Q: The target is a bacterial phage-related protein, with this sequence: MTNQRKLLYWEGSSKKDFKDFPIGVQKDMGVALFVVQLGGMPNSAKPWKGLGPGVYELVEDHRGDAFRAVYSVRIGDAVHVLHAFQKKSKSGIATPQPDVDLIEKRLKSVLARYGAGGRT

The starting nanobody, numbered sequentially along its chain, is: QVQLVESGGGLVQAGGSLRLSCAASGSTFGIDLEGWYRQAPGKERELVAAISRNGKEFYADSVKGRFTISRDNAKNTVYLQMNSLKPEDTAVYYCNFYRFSGDFVDGTPTAYWGKGTPVTVSS

Predicted complex (target, then binder):
């Protein structure tokens, strides 16, 4: 039986960065991303503010560290993973600016290829 | 091999409640995601709710706040509590398990499906 699901795309190095996570984190996030592909919303997904609709963050805690994956569903039949990164428990606060900038850059690249181009 | 049997469907008035059960037999080793889909006549099958091995719950927007998924590991059974039922919830409900193997970024998980249990919500 063929399931209809969104295609999963990995921007830049995000796939490589994701695969550097502990295997348990990869499994838990992979399952959550699969549910997103099926049109579901993980309870752990939080809106990523400041980049418009359809951008969310998954968080997995593992041995005191927070692992994060930011994705976009703004392009209808796709899930784009924009960035995967670790945040150490000792820092515990706002997302570092380089990660924020990278997420914005990769989202702009996605939109340039698909969303904005569709009207011109 | 995993075999899934749903029960608990039937006819209920709008506003009512039903509890669906999915009993699993055979080996559930390596099952990562357990859940429920539904298919109304003339519609595509859609995810309703899912629960992961570590207890994280996932819901479709259309049922969030009304439906609750849960798992009883001792009985090898997954439940869907459906409250505040609406005529739009009328469908055949399917239990479904996924086993992920290997690469979680590129693989297609193995799916196991029950035969379905019909639910009719009358107005």
């Amino acid at each position: 039986m063929t399931n209809q699901r969104k295609l999963l795309y990995w921007e830049g190095s995000s796939k490589k960065d994701f695969k550097d996570f502990p295997i348990g984190v990869q499994k838990d996030m992979g399952v959550a991303l699969f549910v997103v592909q099926l049109g579901g919303m993980p309870n752990s997904a939080k809106p990523w503010k400041g980049l418009g609709p359809g951008v969310y963050e998954l968080v997995e805690d593992h041995r005191g560290d927070a692992f994060r994956a930011v994705y976009s569903v703004r392009i209808g039949d796709a899930v784009h993973v924009l960035h995967a990164f670790q945040k150490k428990s000792k820092s515990g606060i706002a997302t570092p600016q380089p990660d924020v900038d990278l997420i914005e850059k990769r989202l702009k690249s996605v939109l340039a290829r698909y969303g904005a181009g569709g009207r011109t | 091999q995993v075999q899934l049997v749903e029960s608990g469907g039937g006819l209920v008035q709008a506003g009512g409640s039903l509890r669906l059960s999915c009993a699993a037999s055979g080996s559930t080793f390596g099952i990562d995601l357990e859940g429920w889909y539904r298919q109304a006549p003339g519609k595509e099958r859609e995810l309703v709710a899912a629960i992961s091995r570590n207890g994280k719950e996932f819901y479709a927007d259309s049922v969030k706040g009304r439906f609750t998924i849960s798992r009883d590991n001792a009985k090898n059974t997954v439940y869907l509590q459906m409250n505040s039922l609406k005529p739009e919830d009328t469908a055949v409900y399917y239990c479904n398990f996924y086993r992920f193997s290997g690469d979680f970024v590129d693989g297609t998980p193995t799916a196991y499906w029950g035969k379905g249990t019909p639910v009719t919500v009358s107005s």

A: All structures and binding outcomes here are computed predictions, not measurements.

Q: The first trial substitutes Y59→E in the nanobody's CDR2 and D103→L in CDR3. What happens?

A: Predicted affinity holds about level, so the starting design remains the baseline. Y59 only grazes the target's G40, M41 and N43, whereas E59 forms a backbone-to-backbone hydrogen bond with M41. L103 gives up the aspartate's salt bridge to target K19 for faint contact with I23, Q26 and K27. The gain and loss may cancel.

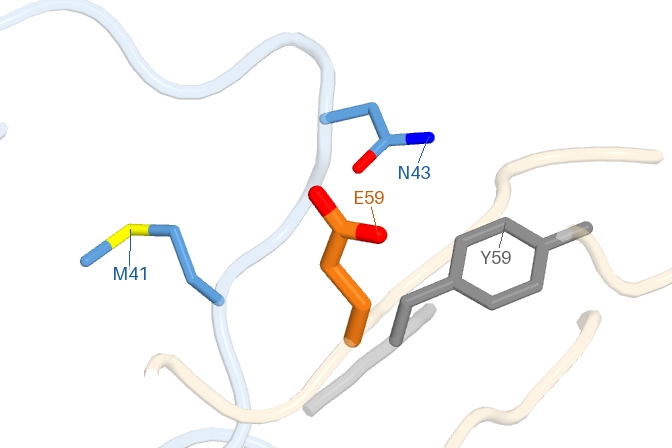
Y59→E beside target M41 and N43, with the old side chain gray, the new one orange and target residues blue. Only one of the repeated predictions is pictured each time, with dashes for its possible hydrogen bonds; the text follows the consensus of the predictions, so the two can differ.

Q: What about E57→I in CDR2 with D106→W in CDR3?

A: Predicted affinity rises, and this becomes the baseline. D106 forms a salt bridge with target K15, while the tryptophan packs against W10, K15 and K19. Lysines have long hydrocarbon stems, which may suit a broad ring. Position 57 hydrogen-bonds to target N43 before and after, and framework Y37 gains contact with target L38. Neither substitution can be credited alone.

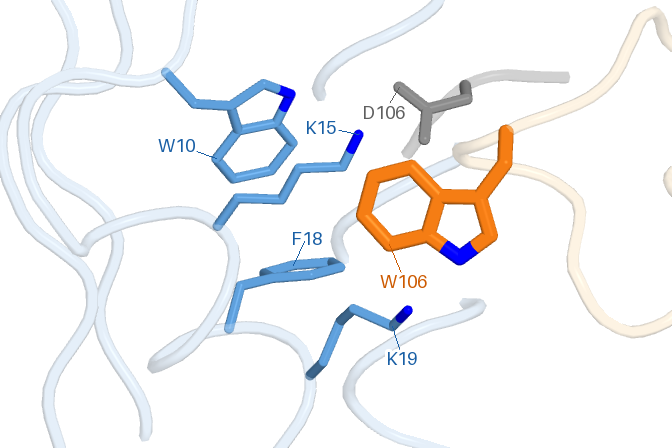
D106→W with target W10, K15, F18 and K19.

Q: With those carried forward, how do Y59→V and, in CDR3, F100→R fare?

A: They bring a large fall in predicted affinity. F100 rests on the target's helical V31 and F34, but arginine only brushes G30 and F34, probably because a charged group suits this nonpolar surface poorly. V59 loses the backbone bond to target M41 that Y59 makes in this baseline.

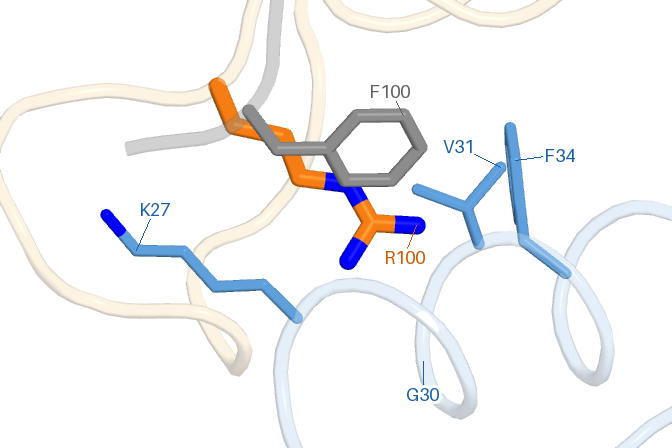
F100→R with target K27, G30, V31 and F34.

Q: And Y59→V paired with D32→F in CDR1?

A: Predicted affinity falls. D32's salt bridge to target K27 gives way to ring packing on V31 and F34, while the nanobody's L33 loses its own contact with V31. The new ring may simply compete for an occupied surface. V59 has no stable contact and could share the blame.

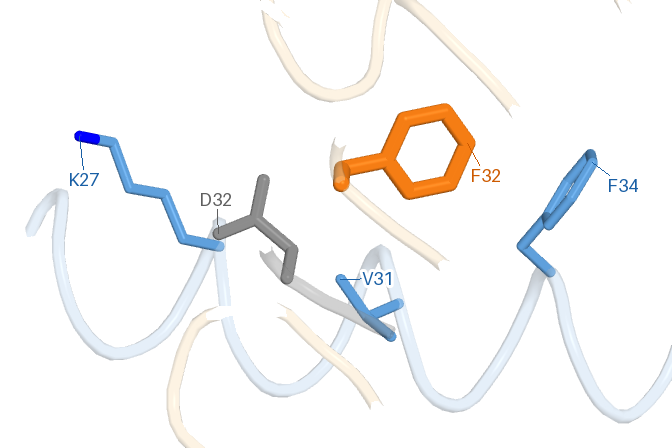
D32→F with target K27, V31 and F34.

Q: What comes of F100→S and P109→S, both in CDR3?

A: Predicted affinity falls sharply. F100 covers target V31 and F34, and P109 also leans on F34. S100 makes no lasting contact, and S109 just skims R5 and F34. Serine is likely too small and polar to cover this patch.

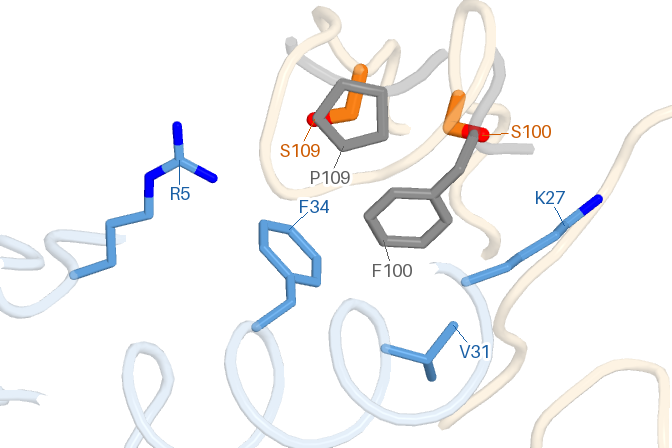
P109→S and F100→S with target R5, K27, V31 and F34.

Q: How does CDR2 respond to K56→W and F58→M?

A: The fall in predicted affinity is large. K56 makes a salt bridge with target E60 and a hydrogen bond to the backbone of V59; tryptophan trades these for packing on P42. F58 nestles against target A32, V35, M41 and P42, whereas methionine scarcely reaches G40. The nanobody's I57 and Y59 also lose their backbone pairing, suggesting that the whole segment loosens.

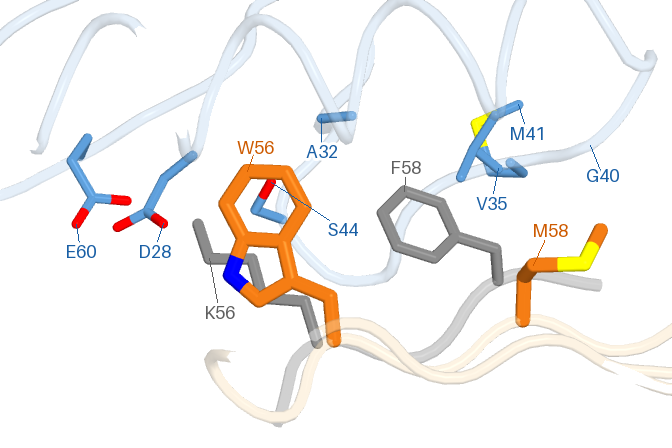
K56→W and F58→M with target D28, A32, V35, G40, M41, S44 and E60.

Q: Suppose F58→M comes with F104→Q in CDR3 instead?

A: Predicted affinity falls steeply. This time M58 keeps target V35, M41 and P42, though it misses A32. F104 lies against target Q26, K27 and G30, where glutamine finds no steady hold. Both replacements are flexible chains, which may fit less snugly than flat rings.

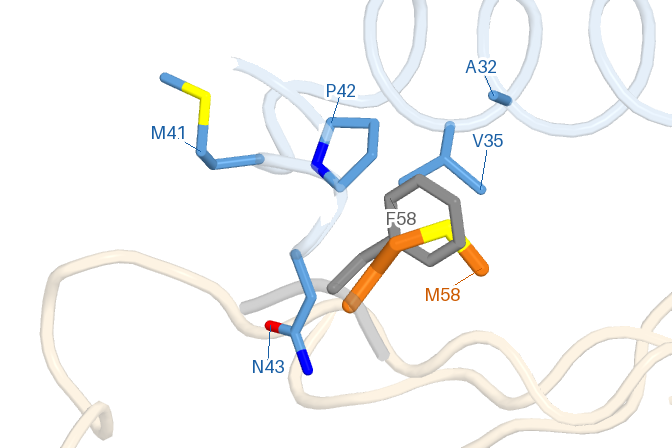
F58→M with target A32, V35, M41, P42 and N43.

Q: What do F58→L and F104→T do?

A: They make predicted affinity fall a long way. Leucine packs on target V35, G40, M41 and P42 but lacks the phenylalanine's contact with A32. The short threonine only grazes target Q26 and K27, where F104 packs. The nanobody's Y59 also loses its bond to target M41.

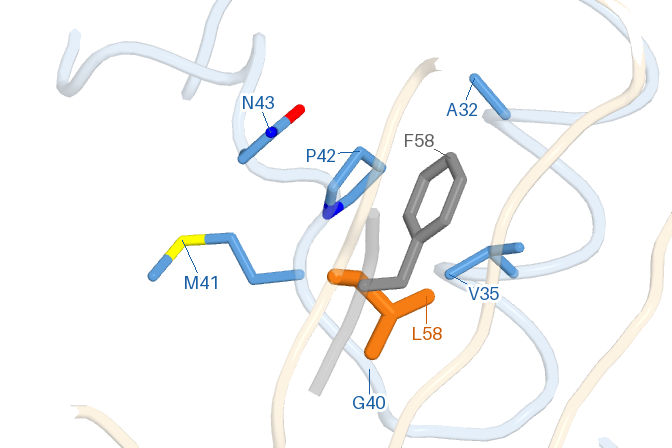
F58→L with target A32, V35, G40, M41, P42 and N43.

Q: And F58→L together with D32→H?

A: Predicted affinity shows a large fall. Histidine still touches target K27 but, being mostly uncharged, does not reproduce the salt bridge. L58 contacts target V35 and G40, leaving A32, M41 and P42. Neither leucine nor methionine reaches A32, so hydrophobicity alone seems insufficient at position 58, although it never changes alone.

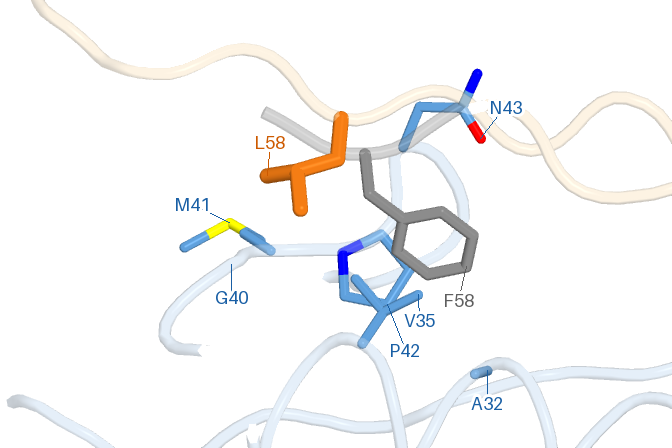
F58→L with target A32, V35, G40, M41, P42 and N43.

Q: Next come F100→I and F104→W. What is the result?

A: Predicted affinity falls far below the baseline's. I100 retains target F34 but loses V31, and W104 retains G30 but loses Q26 and K27. Both are hydrophobic, so the trouble is plausibly shape: isoleucine is shorter and branched, and tryptophan is bulkier.

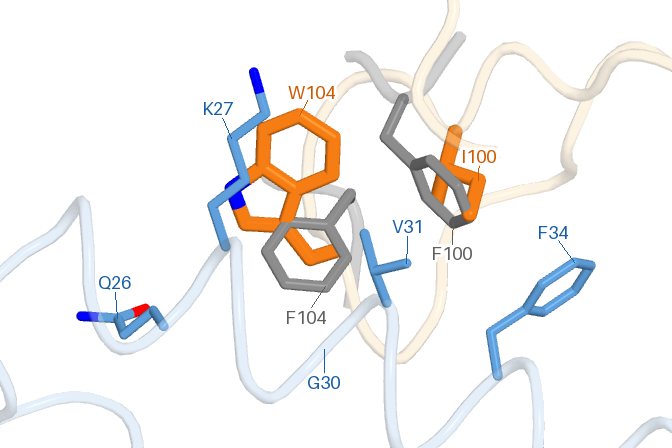
F104→W and F100→I with target Q26, K27, G30, V31 and F34.

Q: How about Y98→F and V105→S in CDR3?

A: There is a steep fall in predicted affinity. Position 98 packs on target F34 with or without its hydroxyl, while serine loses the valine's contact with target W10. The nanobody's W106 picks up target L8 and G30, and some CDR2 contacts disappear. That hints at a shifted fit, but the contacts do not settle which substitution is responsible.

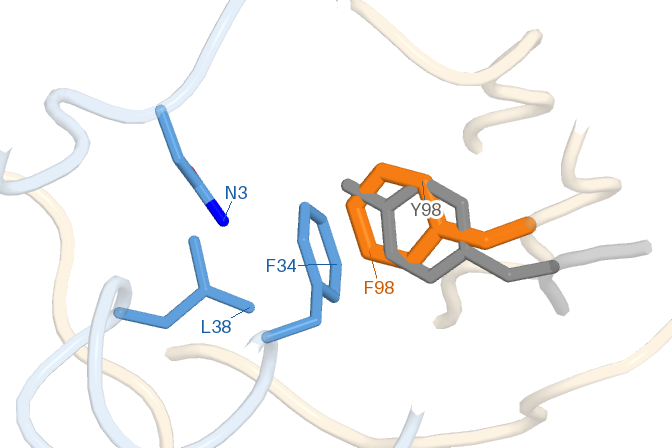
Y98→F with target N3, F34 and L38.

Q: What if I57→E restores the original residue, alongside F100→P?

A: Predicted affinity falls heavily. Position 57 still has a backbone hydrogen bond involving target N43, but proline loses F100's packing on V31 and F34 and could distort the loop. The nanobody's D32 also loses its salt bridge to target K27, as with arginine or serine at 100. F100 may therefore help position CDR1.

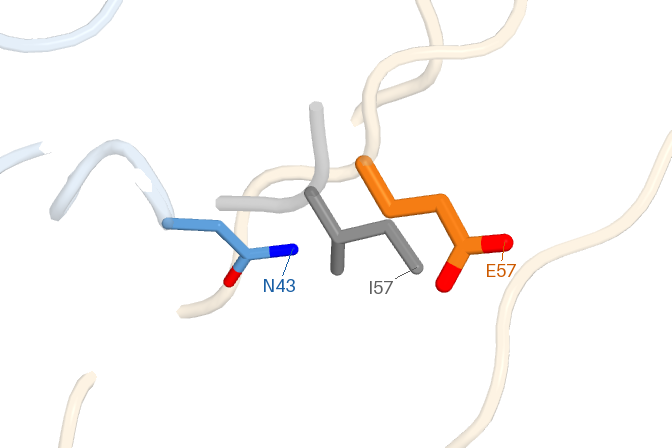
I57→E beside target N43.

Q: What follows from F104→Y and T108→A in CDR3?

A: Predicted affinity falls. Tyrosine keeps F104's contact with target K27 but not with Q26 or G30, and alanine loses the threonine's light touch on target R5. This is milder than the other trials at 104, perhaps because tyrosine best preserves the ring's shape, though the accompanying substitutions differ.

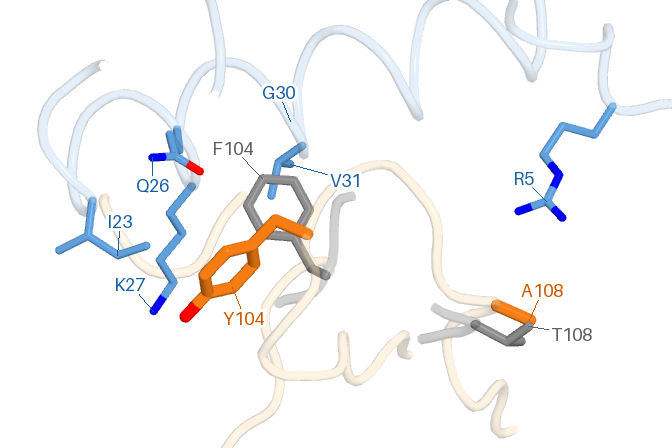
F104→Y and T108→A with target R5, I23, Q26, K27, G30 and V31.

Q: And L33→K in CDR1 with F100→R?

A: Predicted affinity falls drastically, and no reliable bound arrangement emerges, so the new contacts are unknown. In the baseline, L33 packs on target V31, F34 and V35, and F100 shares V31 and F34. Burying positive charges on that nonpolar face would probably be costly.

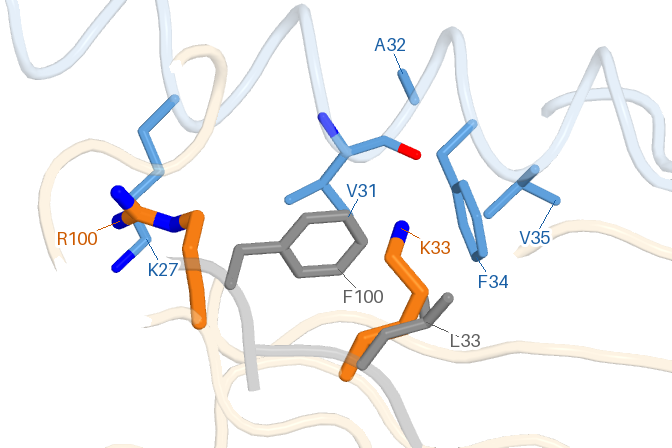
L33→K and F100→R, laid onto the baseline's pose, with target K27, V31, A32, F34 and V35.

Q: How does Y59→L do with F100→P?

A: A large fall in predicted affinity results. L59 merely brushes target M41, without Y59's backbone bond, and P100 again leaves V31 and F34. The nanobody's F104 moves onto those target residues but apparently cannot compensate, while its D32 again loses the salt bridge to target K27.

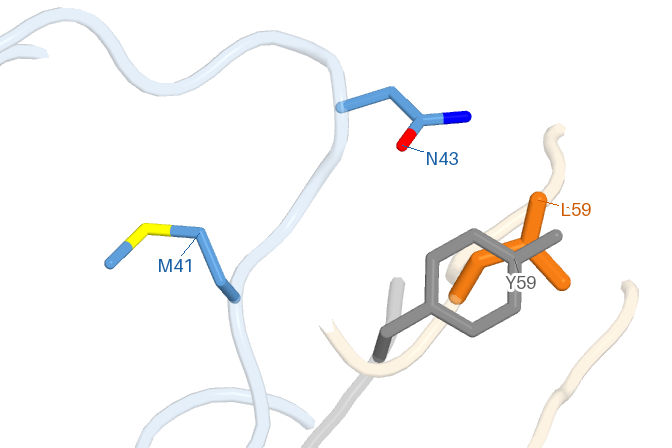
Y59→L with target M41 and N43.

Q: What about E34→K in CDR1 and K56→R in CDR2?

A: Predicted affinity rises, making this the new baseline. Arginine keeps the lysine's salt bridge to target E60 and hydrogen bond to the V59 backbone, and adds packing on A32. Its broad, flat tip may allow both roles. The nanobody's position 34 has no steady target contact as either residue, so any contribution from it is unexplained.

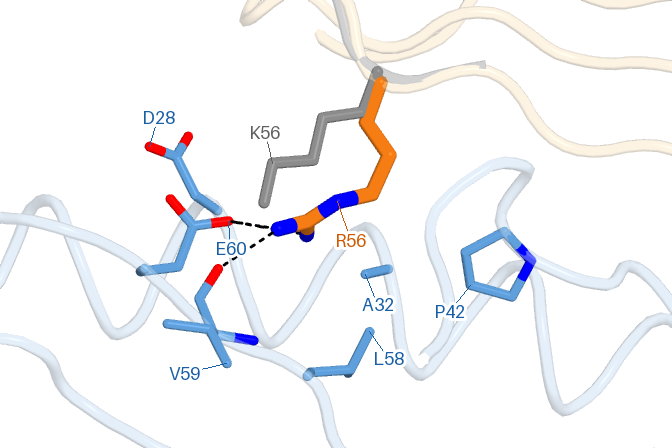
K56→R with target D28, A32, P42, L58, V59 and E60.

Q: From there, what do A50→W in CDR2 and W106→R do?

A: Predicted affinity falls sharply. A50 hardly touches target V35, while tryptophan packs on F34, V35 and L38. However, framework Y37 and L47 lose target L38, and the nanobody's R56 loses target A32, suggesting crowding. R106 loses the tryptophan's packing on target K15 and K19, whose positive charges may repel it.

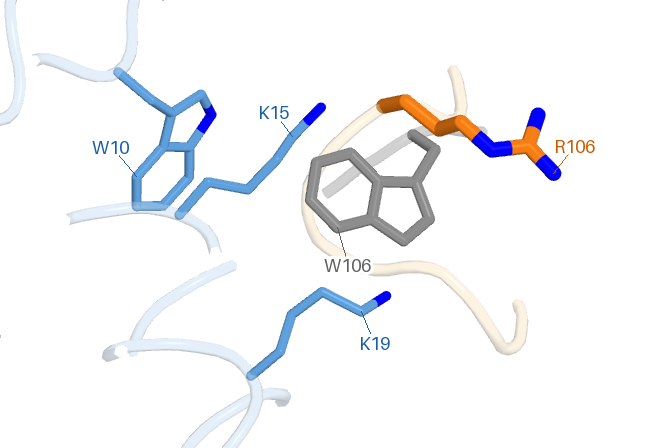
W106→R with target W10, K15 and K19.

Q: Which design is best overall?

A: The one carrying E34→K, K56→R, E57→I and D106→W. Its predicted affinity is far above the starting design's, and its interface is modelled with confidence. Its sequence is: QVQLVESGGGLVQAGGSLRLSCAASGSTFGIDLKGWYRQAPGKERELVAAISRNGRIFYADSVKGRFTISRDNAKNTVYLQMNSLKPEDTAVYYCNFYRFSGDFVWGTPTAYWGKGTPVTVSS

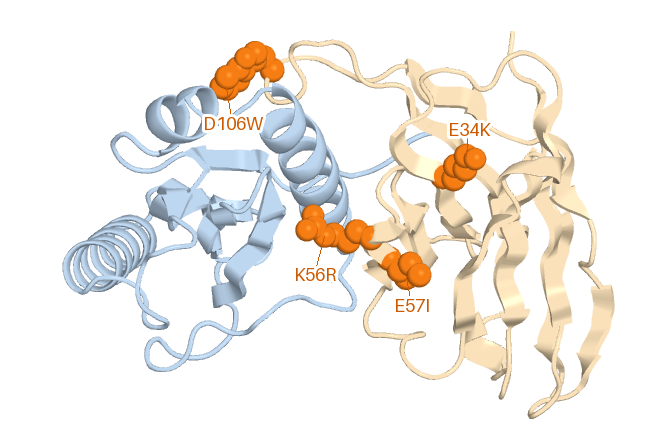
The final complex, with the target pale blue, the nanobody pale orange and side chains that differ from the start as orange spheres.

Q: What does this target want from a binder?

A: The predictions favor close nonpolar cover of the target's V31, F34 and V35, supplied by the nanobody's L33, Y98, F100 and P109, with framework Y37 and L47 on target L38. They favor phenylalanine at 58, spanning target A32, V35, M41 and P42, next to backbone bonds from positions 57 and 59 to target N43 and M41.

Around that core, they favor an acid at 32 for target K27, arginine at 56 for target E60, and tryptophan at 106 against target K15 and K19. F104 and V105 also seem worth keeping, though neither is among the final design's main contacts.

They disfavor charged or small polar residues on the nonpolar face, replacements for the phenylalanines at 58, 100 and 104, added bulk at 50, and positive charge at 106. Because the substitutions come in pairs, each single-position preference remains an inference.